Researcher: The target is a STAS/SEC14 domain-containing protein from Microscilla.

Target sequence: METLFSDQFNDITYNKENGIHYHILKPTTAQMTEAEFKQMLLNWKQLMFSCNPQWILVDSLNFHFPISPTLQTWVVQNITMPVLAIGSVIKYFFVLPEEFISQLSISQFTDEANNVSQEGKIKYFSSKEAAEIWLKSND

Starting minibinder: SLEAFAEAIEEGIKTVKELGLAAALVSAKSKDKNGKEYNQMLFMVADSTEELIKKLEKILKIVKEKQ

Predicted starting complex, target first:
């Protein structure tokens, strides 16, 4: 496990054994300003552009910064879509709280989204370990 | 909550229509079983604005049926 960046808000790491680039968001994100939030994501994007990632995992289980509708659009247009468009990216793993997934039957959402779209790069899990198991079983 | 998430999806559909987007991030606050706050986030991509709206409306229906 190699640490690419670490601060009070996030850890960005790479595990050469499984090929996953991890972005781990921390509880201190509750105290972020909007400017700090944008800077965190721009720094993450720059790192992703520099390393030709195949497997990206974003762990938002402890992410607490409230994202306004305007800011949601900014994130999509300036961060997530550009990173997803990196030619080496195969899957983007998004980790959500277990309570959310079990309440909404997130596998049902994922299955229906995949059935409607051929761009099934995004997968949802309740833990990093579940995504790692999936990758090992489907590499 | 599912109610807050449904409202966030409705706002997302409105924004997608207004801006002609083919991708969306939908976010709402929720609480786990211990009362700890977290954000629920759903990122969606489609080939067109119309397809994205269809995906979001389908998920909205599922969320409303589970309330």
């Amino acid at each position: 496990m190699e640490t690419l960046f670490s601060d009070q808000f996030n850890d960005i790491t790479y595990n050469k054994e499984n090929g996953i680039h991890y972005h781990i968001l921390k509880p201190t994100t509750a105290q972020m300003t909007e400017a700090e939030f944008k800077q965190m994501l721009l720094n993450w994007k720059q790192l992703m552009f520099s390393c030709n990632p195949q497997w990206i995992l974003v762990d938002s289980l402890n992410f607490h910064f409230p994202i306004s509708p305007t800011l949601q659009t900014w994130v999509v247009q300036n961060i997530t879509m550009p990173v997803l468009a990196i030619g080496s990216v195969i899957k983007y793993f998004f980790v959500l709280p277990e309570e959310f997934i079990s309440q909404l039957s997130i596998s049902q959402f994922t299955d229906e989204a995949n059935n409607v779209s051929q761009e099934g790069k995004i997968k949802y899990f309740s833990s990093k370990e579940a995504a790692e198991i999936w990758l090992k079983s489907n590499d | 909550s599912l109610e807050a998430f449904a409202e966030a999806i409705e706002e997302g559909i409105k924004t997608v229509k207004e801006l002609g987007l083919a991708a969306a991030l939908v976010s709402a606050k929720s609480k786990d079983k211990n009362g700890k706050e977290y954000n629920q986030m759903l990122f969606m991509v489609a080939d067109s604005t119309e397809e994205l709206i269809k995906k979001l409306e389908k998920i909205l229906k599922i969320v409303k049926e589970k309330q």

Modeller: Every structure and outcome here is a computed prediction, untested by experiment.

Researcher: In the binder's first strand, Asp32 lies against target Glu99, putting two negative charges close together. What does D32F do?

Modeller: Predicted affinity falls sharply, and the variant has no reliable placement on the target. Removing a repulsion looks attractive, so the contacts don't explain this. The starting design remains the parent.

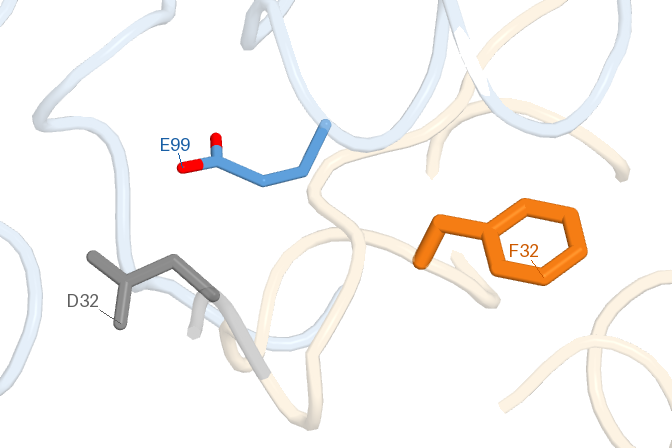
D32F overlaid on the parent's pose near target Glu99, with the old side chain gray, the new one orange and target residues blue. These views use one predicted model apiece and draw its polar contacts as dashes; the discussion ignores those that don't recur across predictions.

Researcher: What about A24Q, D32Y and E37N together? Besides Asp32, this replaces two strand residues that graze the target, Ala24 at target Val76 and Glu37 at target His64.

Modeller: The predicted effect is strongly negative, with no trustworthy bound structure. Losing Asp32 again is a suspect, but any of the swaps could contribute.

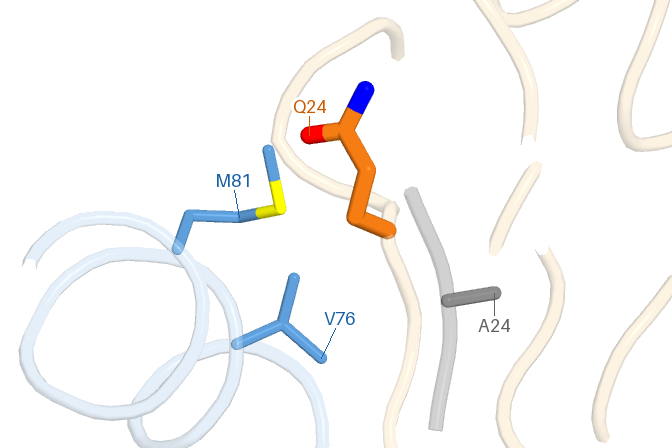
A24Q overlaid on the parent's pose, near target Val76 and Met81.

Researcher: Next come L42R, F43L and K66N. In the second strand, Leu42 touches target Tyr124, while Phe43 nestles among target Val76, Thr80, Met81, Leu84 and Ile122. Lys66, in the second helix, meets target Leu104.

Modeller: Predicted binding is greatly reduced, and the pose becomes uncertain. Adding a charge and shrinking an aromatic residue probably both suit this hydrophobic surface poorly, though their effects can't be separated.

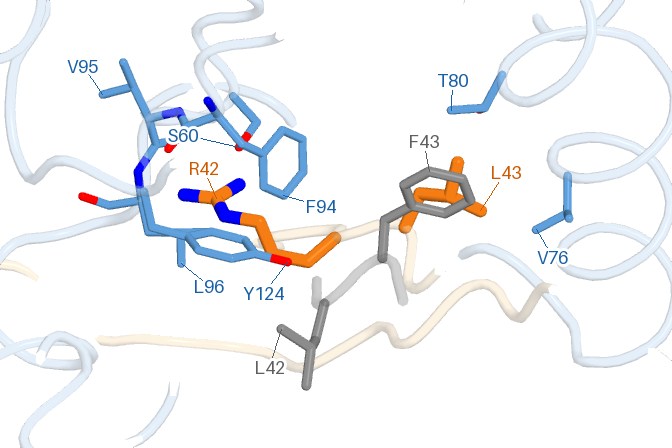
F43L and L42R overlaid on the parent's pose, near target Val76, Thr80, Phe94 and Tyr124.

Researcher: Asn39, in the second strand, hydrogen-bonds to the backbone of target Phe63 and Phe65. How does N39I fare?

Modeller: Predicted affinity rises, and this variant becomes the parent. Ile39 rests against target Phe63, His64 and Phe65. Nonpolar packing beside these rings seems worth more than hydrogen bonds that water could also supply.

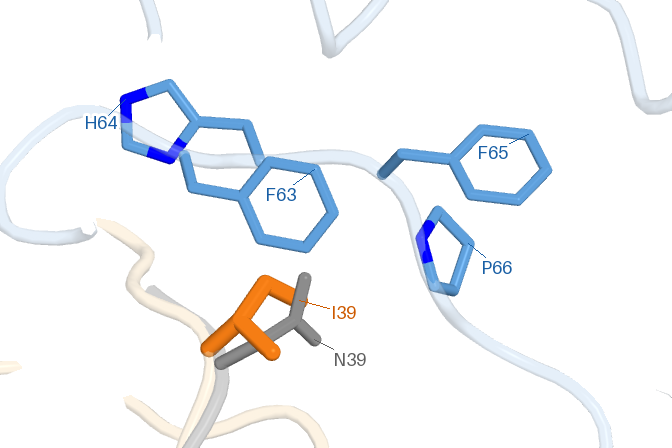
N39I beside target Phe63, His64, Phe65 and Pro66.

Researcher: Now take Q40G, M41I and K55I. In the second strand, Gln40 touches target Phe100, and Met41 touches target Phe63 and Leu96. Lys55, in the second helix, brushes target Val116.

Modeller: Predicted binding is essentially unchanged, so the parent stays. Gly40 hardly reaches target Phe100, but binder Leu42 now meets it. Ile41 contacts target Phe63 and Ile67, and Ile55 settles against target Val116. Gains and losses may cancel.

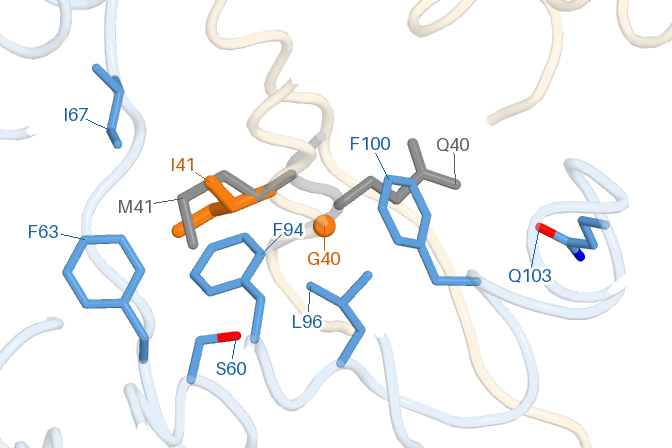
M41I and Q40G near target Phe63, Ile67, Leu96 and Phe100.

Researcher: And S27G, F43V and K66N? Ser27, in the first strand, touches target Gln72 and makes a backbone hydrogen bond to it. Phe43 fills its hydrophobic patch, and Lys66 contacts target Gln103, Leu104 and Ser105.

Modeller: Predicted affinity falls steeply. The binder shifts, and Gly27 and Asn66 only skim the target. Val43 keeps a backbone hydrogen bond to target Tyr124, but packs against target Phe94 instead of the broad patch. Valine is probably too small, although the other swaps may share responsibility.

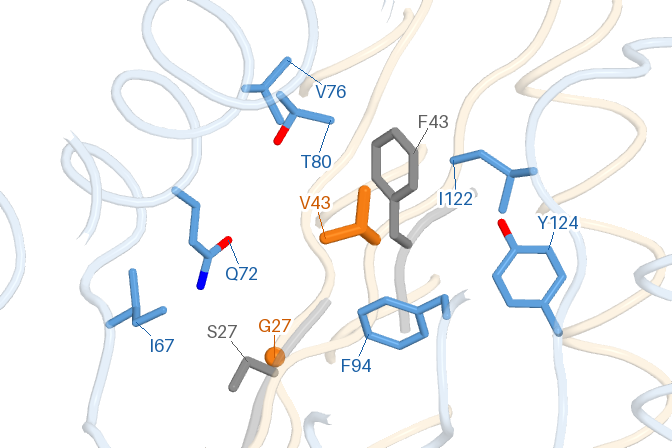
F43V and S27G near target Gln72, Val76, Phe94 and Tyr124.

Researcher: What does M41F do alone, where the binder's methionine touches target Phe63 and Leu96?

Modeller: The predicted effect is about neutral, and the parent keeps Met41. The ring retains target Leu96 and exchanges target Phe63 for Ser60 and Phe94, apparently an even trade.

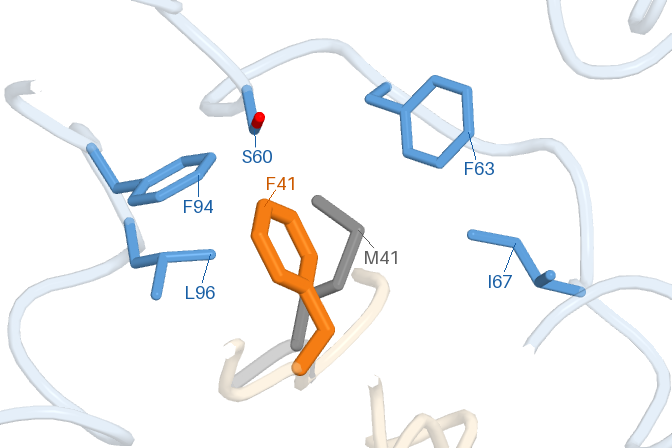
M41F among target Ser60, Phe63, Phe94 and Leu96.

Researcher: Ala23, in the first strand, sits against target Met81. What happens with A23L?

Modeller: There is a large fall in predicted affinity. Leu23 reaches target Val76, Thr80 and Met81, but binder Phe43 loses target Val76 and Met81, and binder Val45 also loses that methionine. The larger side chain seems to crowd out its own neighbours.

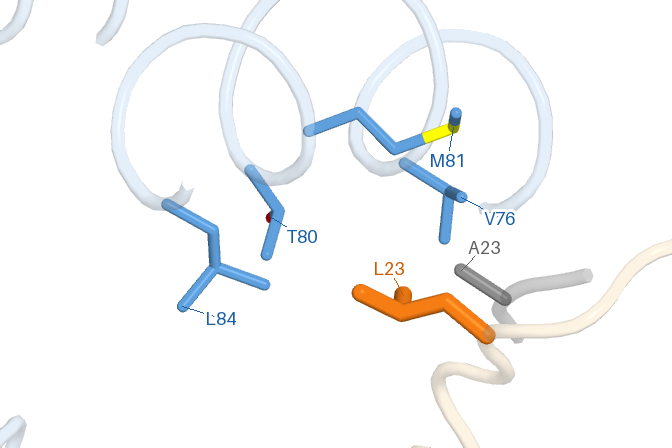
A23L near target Val76, Thr80, Met81 and Leu84.

Researcher: Consider G12Q, E37V and M41F. Gly12, in the first helix, has no lasting contact, Glu37 grazes target His64, and Met41 meets target Phe63 and Leu96.

Modeller: Predicted binding is improved, and all three swaps enter the parent. Gln12 hydrogen-bonds to the backbone of target Pro69, Val37 makes a backbone hydrogen bond to target His64, and Phe41 meets target Ser60, Phe94 and Leu96. Since M41F alone is neutral, the gain probably comes from the other swaps or the combination.

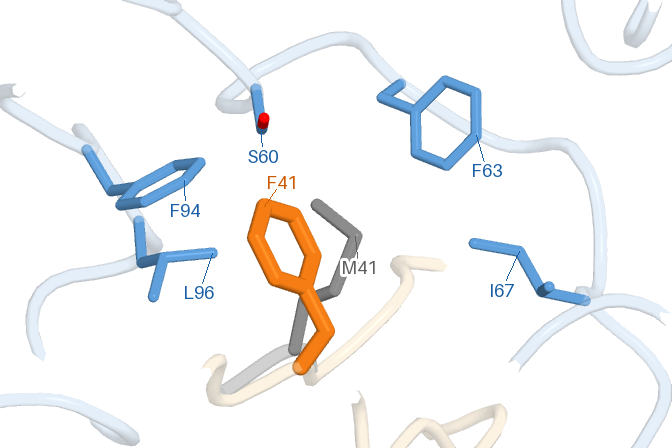
M41F within the triple variant, near target Ser60, Phe94 and Leu96.

Researcher: Binder Gln40 leans on target Phe100. How about Q40R?

Modeller: The predicted effect is negative. Arg40 keeps that contact and adds a hydrogen bond to target Gln103, so the contacts don't account for the decline. Partly burying a charge may cost more than the bond returns.

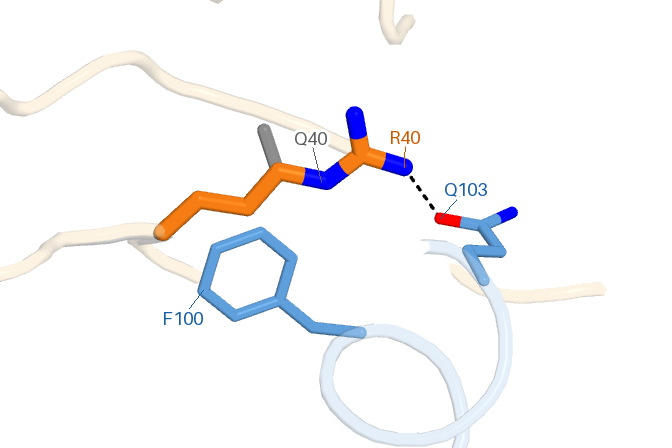
Q40R beside target Phe100 and Gln103.

Researcher: In the first strand, Ala24 only brushes target Val76. What comes of A24V?

Modeller: Predicted affinity rises, so Val24 joins the parent. Its own contact stays marginal, while binder Gln12 gains packing against target Gln72. Valine favors strands, so it may help indirectly by steadying this one.

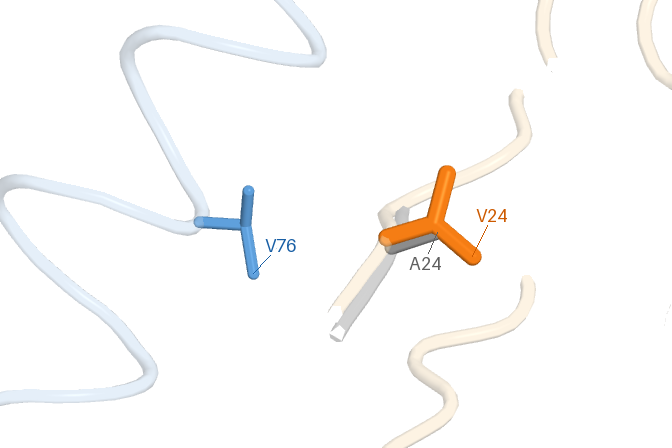
A24V beside target Val76.

Researcher: Next are Q12G, M44A and K64E. Gln12 hydrogen-bonds to target Pro69 and Gln72. Met44, in the second strand, covers target Glu112 and Ala113, while Lys64, in the second helix, has no consistent partner on the target.

Modeller: Predicted binding is much reduced. None of the new residues holds a target contact, and binder Glu11 and Ser27 lose contacts too. The losses at positions 12 and 44 are the likeliest causes, though neither is isolated.

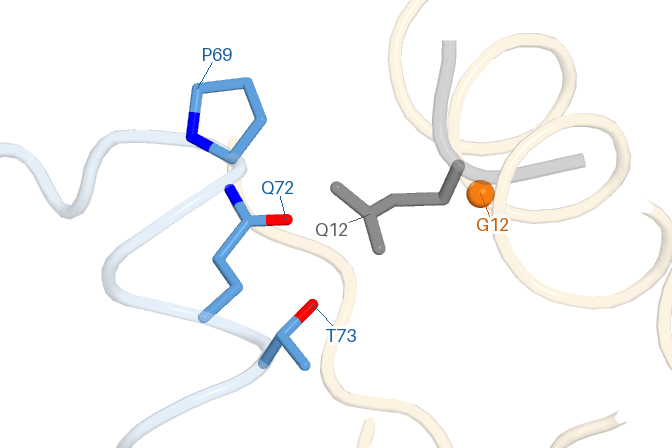
Q12G near target Pro69, Gln72 and Thr73.

Researcher: What of D32T, Q40S and M44D? Asp32 now just grazes target Glu99, Gln40 meets target Phe100, and Met44 lies on target Glu112 and Ala113.

Modeller: Predicted affinity falls a long way, with no dependable pose to inspect. Asp44 could repel target Glu112, but this variant also removes Asp32, so the cause is unclear.

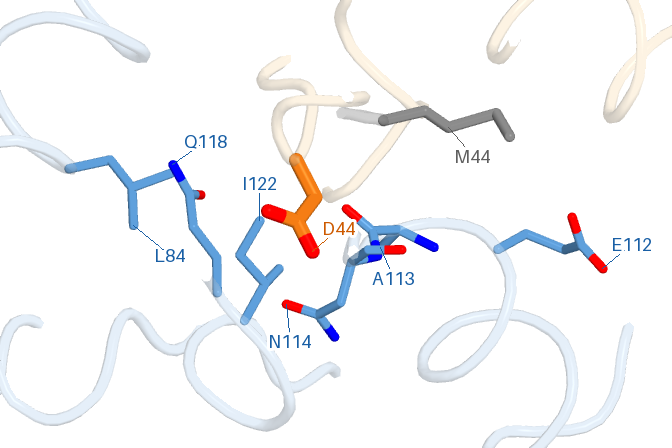
M44D overlaid on the parent's pose, near target Glu112, Ala113 and Ile122.

Researcher: Phe5, in the first helix, rests on target Phe100. Does F5I change anything?

Modeller: It has a large negative predicted effect. Ile5 still touches target Phe100 and adds target Leu104, but binder Gln12 and Ser27 each lose an interaction with target Gln72. The aromatic pairing may help position the whole binder.

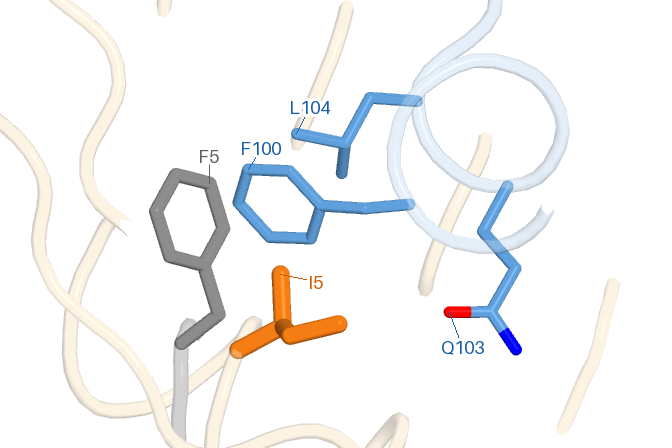
F5I near target Phe100, Gln103 and Leu104.

Researcher: And F41H, where the binder's ring contacts target Ser60, Phe94 and Leu96?

Modeller: Predicted binding is sharply reduced. His41 keeps only target Leu96. Methionine and phenylalanine both serve here, suggesting that hydrophobicity matters more than having a ring.

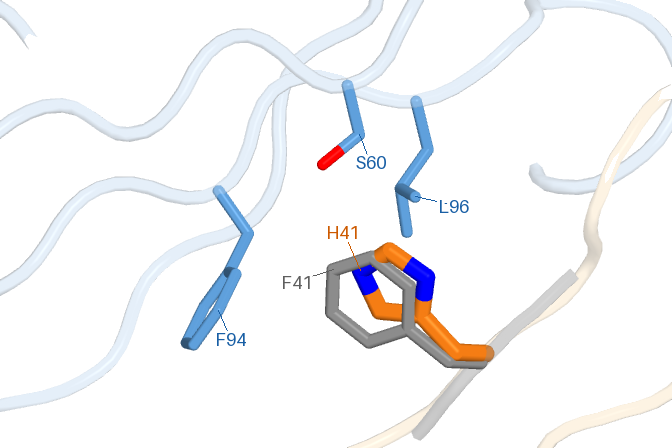
F41H near target Ser60, Phe94 and Leu96.

Researcher: How do Q12G, F41I and M44A fare together? Gln12 bonds to target Pro69 and Gln72, Phe41 meets target Ser60, Phe94 and Leu96, and Met44 covers target Glu112 and Ala113.

Modeller: Predicted affinity falls far below the parent's. Gly12 and Ala44 make no lasting contact, and Ile41 touches only target Phe63. Ile41 is tolerated in an earlier combination, whereas both variants pairing Q12G with M44A fare badly, which points toward that pair.

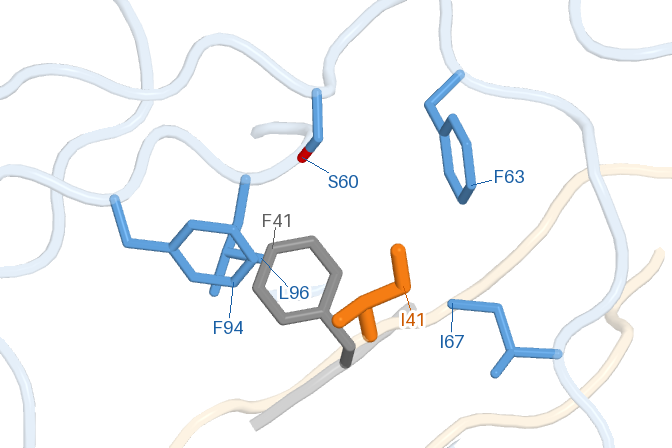
F41I among target Ser60, Phe63, Phe94 and Leu96.

Researcher: Which design is best overall?

Modeller: The parent carrying G12Q, A24V, E37V, N39I and M41F. Its predicted binding is greatly improved over the start, and its interface is modelled with confidence.

Final sequence: SLEAFAEAIEEQIKTVKELGLAAVLVSAKSKDKNGKVYIQFLFMVADSTEELIKKLEKILKIVKEKQ

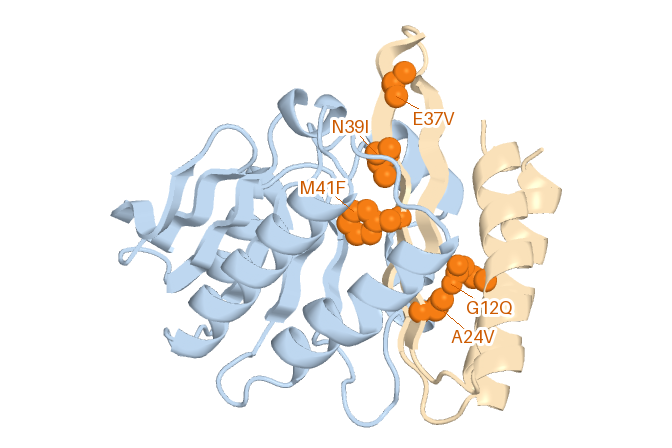
The final complex, with the target pale blue, the binder pale orange and side chains that differ from the start as orange spheres.

Researcher: So what does this target want from a binder?

Modeller: The predictions favor a largely hydrophobic second strand. That means Ile39 against target Phe63 to Phe65, phenylalanine or methionine at 41 by target Leu96, and Phe43 in the patch around target Met81, with Leu42 on target Tyr124 and Met44 over target Glu112 and Ala113. From the first helix, they favor aromatic Phe5 on target Phe100 and hydrogen-bonding Gln12 by target Pro69 and Gln72. Support for binder positions 12 and 42 to 44 comes only from combined swaps.

In the first strand, they favor a small alanine at 23, valine at 24 and keeping Asp32, whose role is unexplained. They disfavor histidine at 41, arginine at 40 and, less certainly, shrinking or charging positions 42 to 44. A swap that adds contacts can still lower predicted affinity, especially if it displaces a well-packed neighbour.